A phenylalanine on a helix of the target, an MGMT family protein from Bacteria candidate phyla, stood at the center of this site, ringed by side chains of an 80-residue minibinder. Every structure and every effect on binding described here was computed, not measured.

Target sequence: MQPRSDFTKAVYAEIAKVPAGSVISYSQLAVWCGHPGAARVVGQIAHFGDPLLPWHRLVYADGRLAHGYVPGGPTQQKQLLIAEGVRFSNDKVIMKEYQL

Starting binder: SPPPSLSGAAAAIEAAEKAIRKKLRKEYLKKKLEELQNNPAAAAELEKKLPPPTPEDDEGPYAGFTVIDMVKLLLKEEDD

The two are predicted to dock like this:
Amino acid sequence: MQPRSDFTKAVYAEIAKVPAGSVISYSQLAVWCGHPGAARVVGQIAHFGDPLLPWHRLVYADGRLAHGYVPGGPTQQKQLLIAEGVRFSNDKVIMKEYQL
Amino acid sequence: SPPPSLSGAAAAIEAAEKAIRKKLRKEYLKKKLEELQNNPAAAAELEKKLPPPTPEDDEGPYAGFTVIDMVKLLLKEEDD
């Protein structure tokens, strides 16, 4: 068992638990999965990982949306979050209200 | 839950679908790896769209880990 593979599986397990109407940050997810400095790697996992998982619920700590979100970039990510009831201020998720 | 005979057929269908999705995902990752390896500028542009490295990244087990490294890791996981 390789440490990097265990992290990927942990990230999959944790993002799968984020319910509709809530968000989590890249750094928060990295911490929850055991590697506090690995927000960049979480971003890589989100980009190339299992597309059936709710990656649109993953945002920056200040509520900014991901330019690397697939498909459709931050515009598509915003539409999905709005459909789930997430609200925005100045194009950022209101993290105080929606962050787990 | 379905009857035992229907449960057995449903389980077999799910396993076949899972195998097909796994094969398609492996093919996708192989194609993506080739694209990024053959176009370093595209790989660099993708790196800019993802969260930037932190000082902890530079000192941790993921120091220097690239989008190409991630695709390779995910391909290895699909082989396992």
């Amino acid at each position: 068992m390789q440490p990097r593979s265990d992290f990927t599986k942990a990230v999959y397990a944790e993002i799968a638990k984020v319910p509709a109407g809530s968000v989590i940050s890249y750094s928060q997810l990295a911490v929850w999965c055991g590697h506090p400095g690995a927000a960049r790697v979480v971003g890589q996992i989100a980009h190339f990982g299992d597309p059936l998982l709710p990656w649109h619920r993953l945002v920056y700590a200040d509520g900014r949306l991901a330019h690397g979100y697939v498909p459709g970039g931050p515009t598509q990510q915003k539409q999905l979050l709005i459909a789930e009831g997430v609200r925005f201020s100045n194009d950022k998720v209101i993290m105080k209200e929606y962050q787990l | 839950s379905p009857p035992p005979s229907l449960s057995g057929a449903a389980a077999a269908i799910e396993a076949a679908e899972k195998a097909i999705r796994k094969k398609l995902r492996k093919e996708y990752l192989k194609k993506k790896l080739e694209e990024l390896q053959n176009n370093p500028a595209a790989a660099a542009e993708l790196e800019k769209k993802l969260p930037p490295p932190t000082p902890e990244d530079d000192e941790g087990p993921y120091a220097g880990f690239t989008v190409i490294d991630m695709v390779k890791l995910l391909l290895k996981e699909e082989d396992d």

That residue, target Phe48, was surrounded by binder Lys32, Leu36, Leu46, Val67, Val71 and Leu74. The binder's long loop, between helices 2 and 3, ran past target Arg40 and Arg4. Each step below altered the parent, meaning the best design so far.

The first step made Ala15→Lys and Arg21→Glu in binder helix 1, where neither residue had a steady target contact. With these changes applied, binding was predicted to strengthen, and both were kept. The new residues made no steady contact either, so the contacts did not explain the gain.

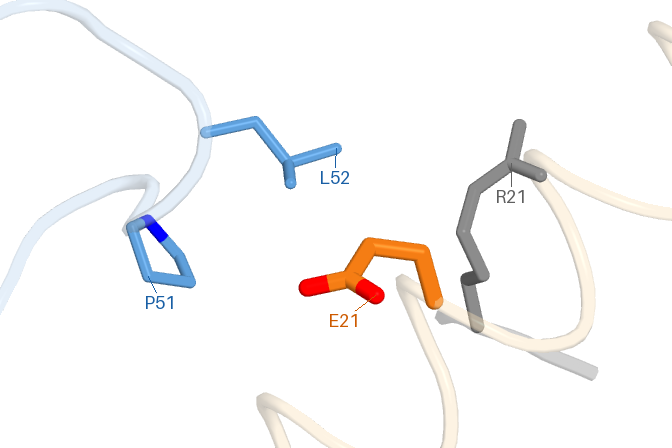
Arg21→Glu near target Pro51 and Leu52, with the old side chain gray, the new one orange and target residues blue. Throughout, dashed lines are the polar contacts of just the one model drawn; the text counts only contacts that most of the models share.

Step two combined Lys32→Ser, Pro51→Thr, Glu56→Gln and Leu74→Asp. Binder Lys32 and Leu74 had flanked target Phe48, binder Pro51 had rested on target Tyr26, Gly43 and Tyr60, and Glu56 had grazed target Gly37. The modelled hold became far looser, and the binder could not be placed reliably. A carboxylate beside the phenylalanine ring may have been costly, though no change was isolated.

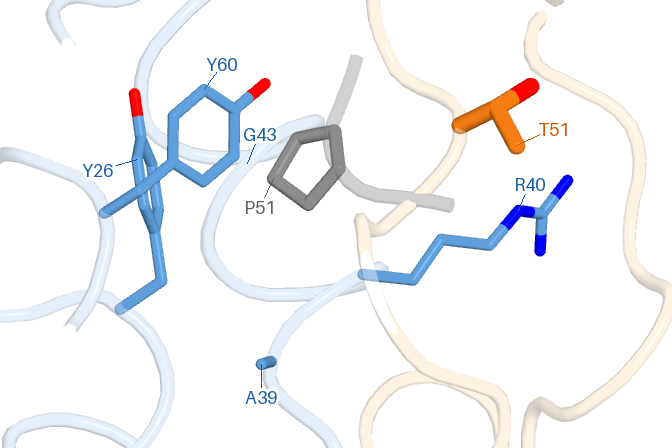
Pro51→Thr among target Tyr26, Gly43 and Tyr60.

Step three, Tyr62→Phe, removed the hydroxyl from a loop residue that lay against target Arg4, Phe7 and Val41 and hydrogen-bonded to the Arg4 backbone. The computed effect was favorable, and the change was kept. Phe62 lost that bond but retained the packing, added target His35 and made a backbone hydrogen bond to target Arg40. This partly nonpolar pocket probably suited a plain ring better.

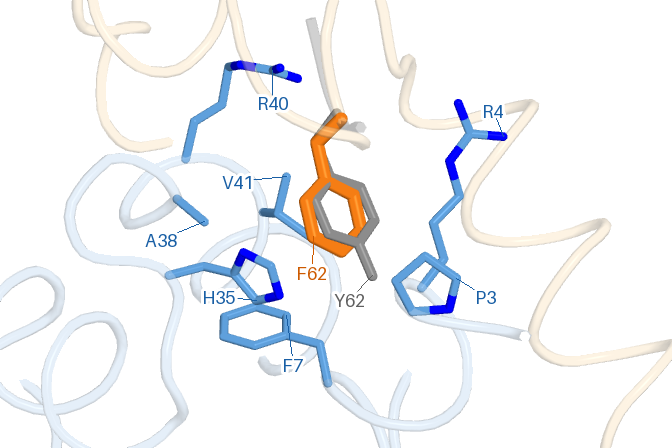
Tyr62→Phe among target Arg4, Phe7, His35 and Val41.

Step four was Met70→Pro in helix 3, where methionine lay across target Gln44 and Ile45. As long as it carried this proline, the binder was expected to fall far short of the parent. No dependable bound arrangement emerged. Proline lacks a backbone NH, so it likely disrupted the helix as well as removing the packing.

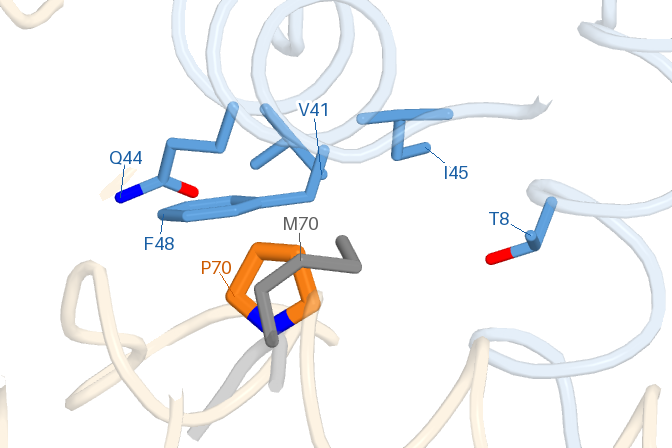
Met70→Pro near target Gln44, Ile45 and Phe48.

Step five joined Lys32→Arg, Leu50→Thr, Pro61→Ala and Thr66→Arg. On the target, Lys32 had touched Phe48, Leu50 had met Gly43 and Gln44, Pro61 had contacted Pro3, Arg4 and His35, and Thr66 had brushed Gln44. The prediction was a much worse binder. Arg32 added a hydrogen bond to target His47, Thr50 sat against target Arg40 and Gln44, and Ala61 kept only its backbone bond to target Arg4. Lost nonpolar packing in the loop may have outweighed the new bond.

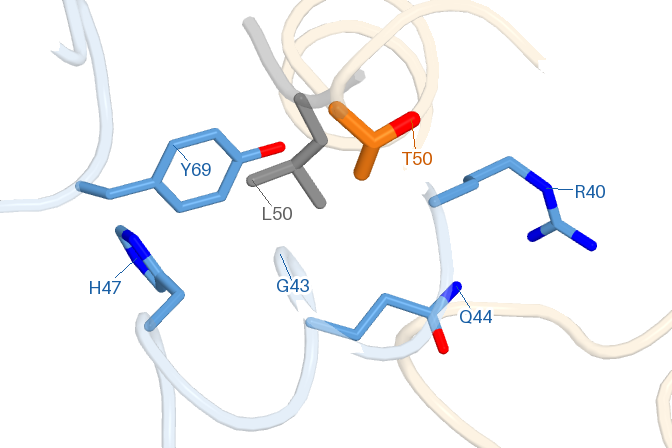
Leu50→Thr near target Arg40, Gly43, Gln44 and His47.

In step six, Leu73→Pro replaced a helix 3 residue that leaned on target Arg4. Once this change was made, binding was expected to drop far below the parent's. The binder's position became uncertain, plausibly because proline again distorted the helix.

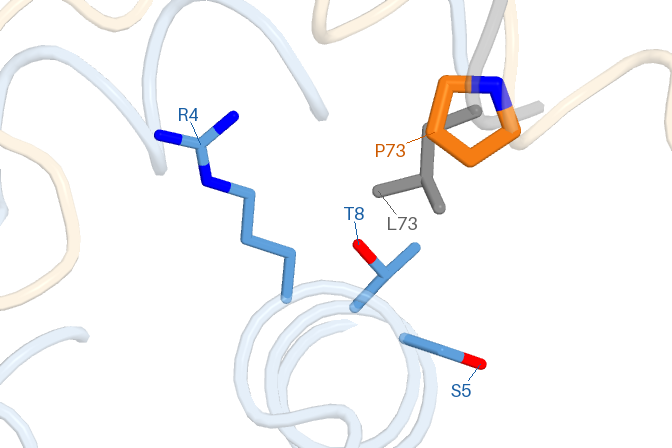
Leu73→Pro beside target Arg4, Ser5 and Thr8.

Step seven made Glu47→Tyr in helix 2, where glutamate only skimmed target Gln44. When it was applied, contact with the target was predicted to strengthen, and this design became the parent. Tyrosine likewise hardly reached Gln44, but elsewhere binder Lys49 gained a backbone hydrogen bond with target Gly68, Leu50 traded target Gly43 for His47, and Asp57 met target Arg40. The benefit may have been indirect, through a reseated loop.

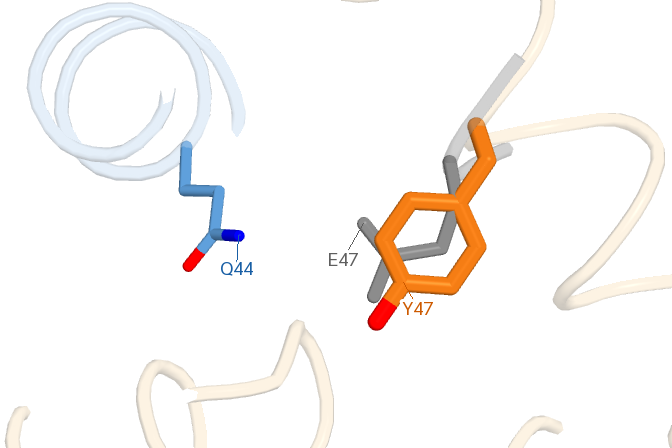
Glu47→Tyr near target Gln44.

Step eight paired Lys32→Gln, beside target Phe48, with Leu50→Phe, where leucine lay on target Gln44 and His47. The computed hold was looser. Gln32 still touched Phe48 and Phe50 added target Gly43, but binder Pro51 lost that glycine and Lys49 lost its backbone bond. The larger ring perhaps crowded its neighbors.

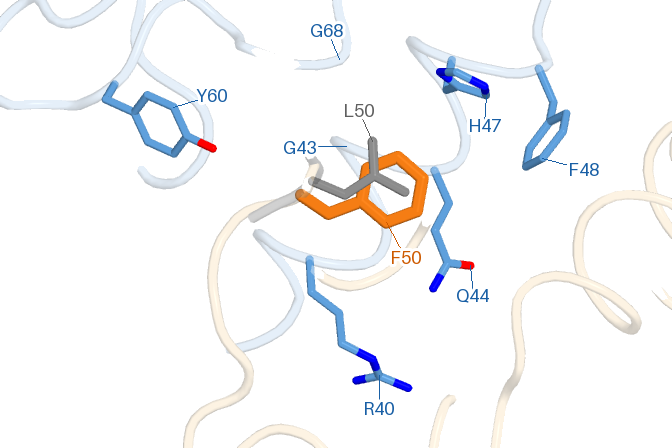
Leu50→Phe among target Gly43, Gln44, His47 and Gly68.

Step nine made Tyr47→Glu and Val67→Ala. The tyrosine had grazed target Gln44, while the valine, in helix 3, had pressed against Gln44 and Phe48. The predicted effect was unfavorable. Glu47 formed a salt bridge with target Arg40, but Ala67 reached only Phe48, and the bond to target Gly68 disappeared. The new charge pair apparently did not repay those losses.

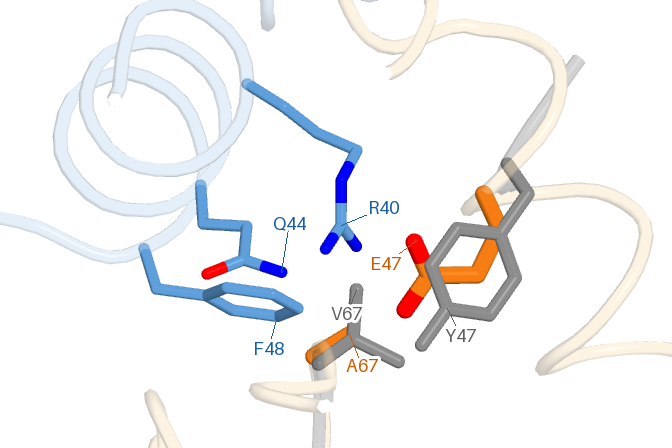
Val67→Ala and Tyr47→Glu with target Arg40, Gln44 and Phe48.

Step ten made Leu50→Phe alone, again replacing the leucine on target Gln44 and His47. With it included, the binder was expected to underperform the parent by a wide margin. Phe50 took over target Gly43 from binder Pro51, the Gly68 bond broke, and binder Leu36 left target Phe48. Extra bulk here seemed sufficient to unsettle contacts elsewhere.

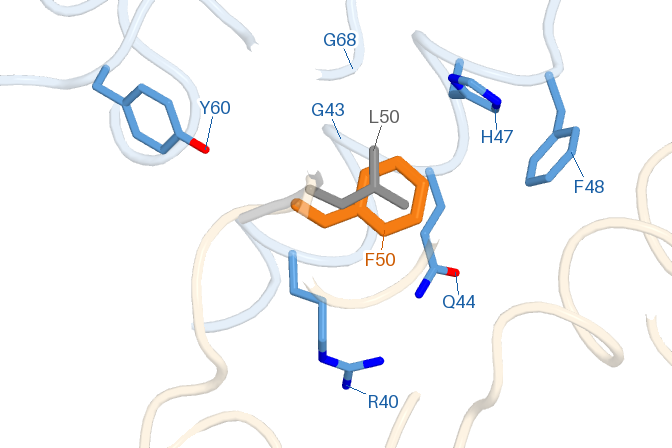
Leu50→Phe among target Gly43, Gln44, His47 and Phe48.

Step eleven, Thr54→Val, swapped a hydroxyl for a methyl on a loop residue that scarcely reached target Gly37. This was modelled as a much worse binder. Val54 only brushed target Ala39 and Arg40, while binder Lys49 lost target His67 and Gly68, and binder Pro53 lost Arg40. The hydroxyl may have helped shape the loop.

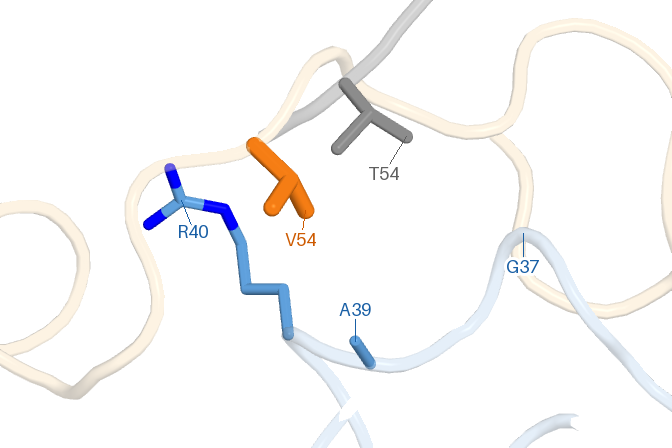
Thr54→Val near target Gly37, Ala39 and Arg40.

Step twelve combined Glu17→Lys, at a helix 1 position without steady target contact, and Leu50→Phe, over target Gln44 and His47. For this variant, binding was expected to decrease sharply relative to the parent. Phe50 again added target Gly43, while binder Leu36 lost target Phe48 and Asp57 lost target Arg40. The ring was the likelier cause, given its effect alone.

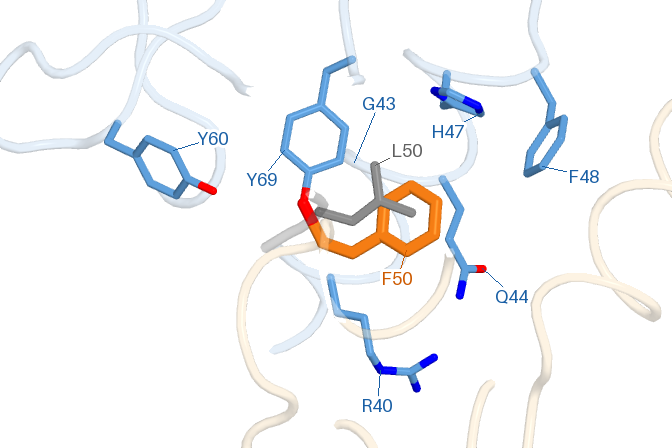
Leu50→Phe among target Arg40, Gly43, Gln44 and His47.

Step thirteen was Lys49→Leu in helix 2, where lysine lay against target His67 and shared a backbone hydrogen bond with Gly68. With leucine in place, binding was predicted to weaken greatly. Leu49 merely rested on Gly68, and binder Phe62 and Phe65 lost their backbone bonds to target Arg40. The branched side chain may have fitted poorly, shifting the loop that followed.

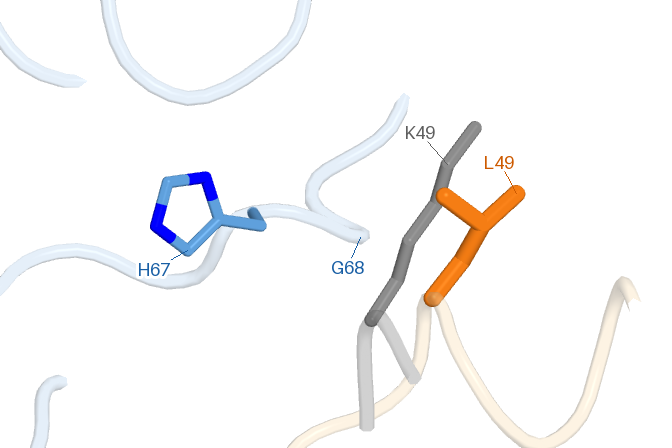
Lys49→Leu beside target His67 and Gly68.

Step fourteen made Leu46→Met and Leu74→Ala. Both leucines had bordered target Phe48, and Leu46 had also touched target His47. The modelled hold was far looser, with no trustworthy placement of the binder. Thinning the nonpolar rim around Phe48 was a likely cause, though neither change was tested alone.

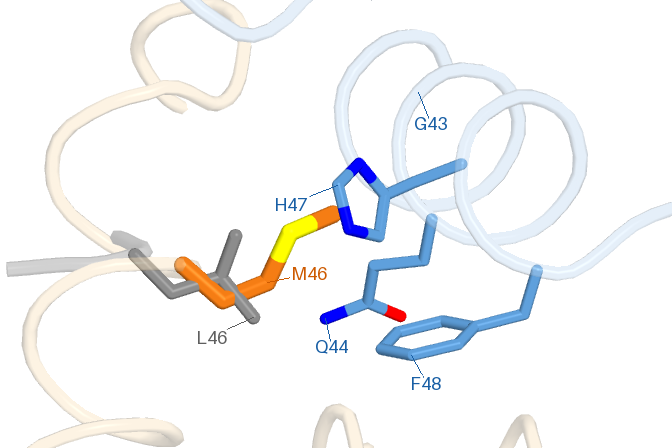
Leu46→Met near target His47 and Phe48.

Step fifteen brought Pro3→Tyr, Arg25→His, Glu77→Met and Asp80→Gln. Binder Pro3 and Asp80 had no steady contacts. Arg25 had hydrogen-bonded to the backbone of target Phe48 and Gly49 and touched target Pro51, and Glu77 had hydrogen-bonded to target Ser5. The computed effect was favorable, and all four were kept. His25 preserved the arginine's contacts, Met77 gave up the hydrogen bond to lie along target Ser5, Thr8 and Lys9, and Tyr3 and Gln80 still made no steady contact. Binder Glu21 also reached target Pro51 and Leu52, and Leu29 reached Phe48. Broader packing probably helped, but no single change could be credited.

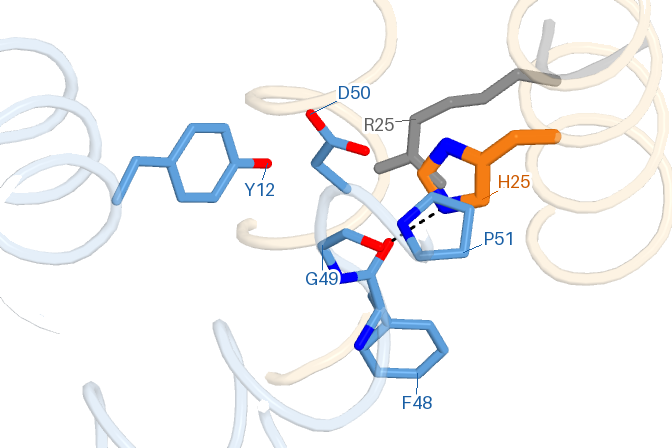
Arg25→His near target Phe48, Gly49 and Pro51.

Step sixteen, Glu56→Ser, shortened a loop residue that rested on target Gly37. Once it was introduced, binding was expected to decrease relative to the parent. Serine hardly reached Gly37, and binder Lys49 lost target His67 and its bond to Gly68. The longer side chain may have helped seat the loop.

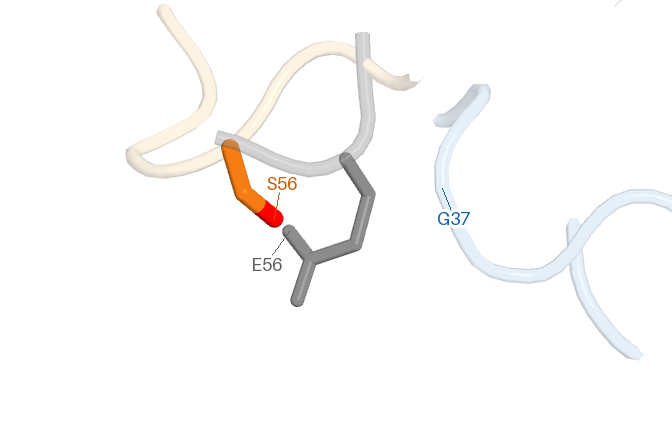
Glu56→Ser beside target Gly37.

The best design was the one from step fifteen, predicted to bind far better than the start. It carried Pro3→Tyr, Ala15→Lys, Arg21→Glu, Arg25→His, Glu47→Tyr, Tyr62→Phe, Glu77→Met and Asp80→Gln.

Final binder: SPYPSLSGAAAAIEKAEKAIEKKLHKEYLKKKLEELQNNPAAAAELYKKLPPPTPEDDEGPFAGFTVIDMVKLLLKMEDQ

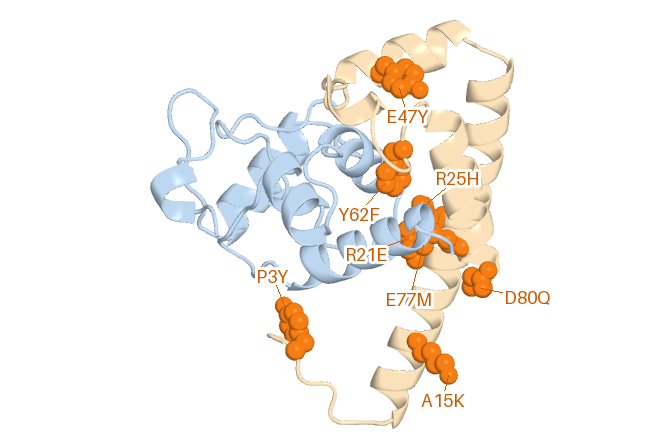
The final complex, with the target pale blue, the binder pale orange and side chains that differ from the start as orange spheres.

Overall, the predictions favored a binder that enclosed target Phe48 with aliphatic side chains, supplied by Leu29, Lys32, Leu36, Leu46, Val67, Val71 and Leu74, while His25 bonded to the nearby target backbone. They favored an unbroken helix 3, with Met70 on target Gln44 and Ile45, and Leu73 and Met77 along the target's first helix. They preferred phenylalanine to tyrosine at binder position 62, and tyrosine to glutamate at 47. In and around the loop, the favored binder kept Lys49 against target His67 and Gly68, a medium-sized Leu50, Pro51 and Pro61 for packing, a polar Thr54, a long Glu56, and backbone hydrogen bonds to target Arg4 and Arg40.

The predictions disfavored proline in helix 3, leucine at binder position 49, phenylalanine at 50, valine at 54 and serine at 56. Variants that shrank Val67, or made Leu74 small or charged, also fared poorly, although those changes were only tried alongside others. A new hydrogen bond or salt bridge was not enough to improve predicted binding when established contacts were lost with it.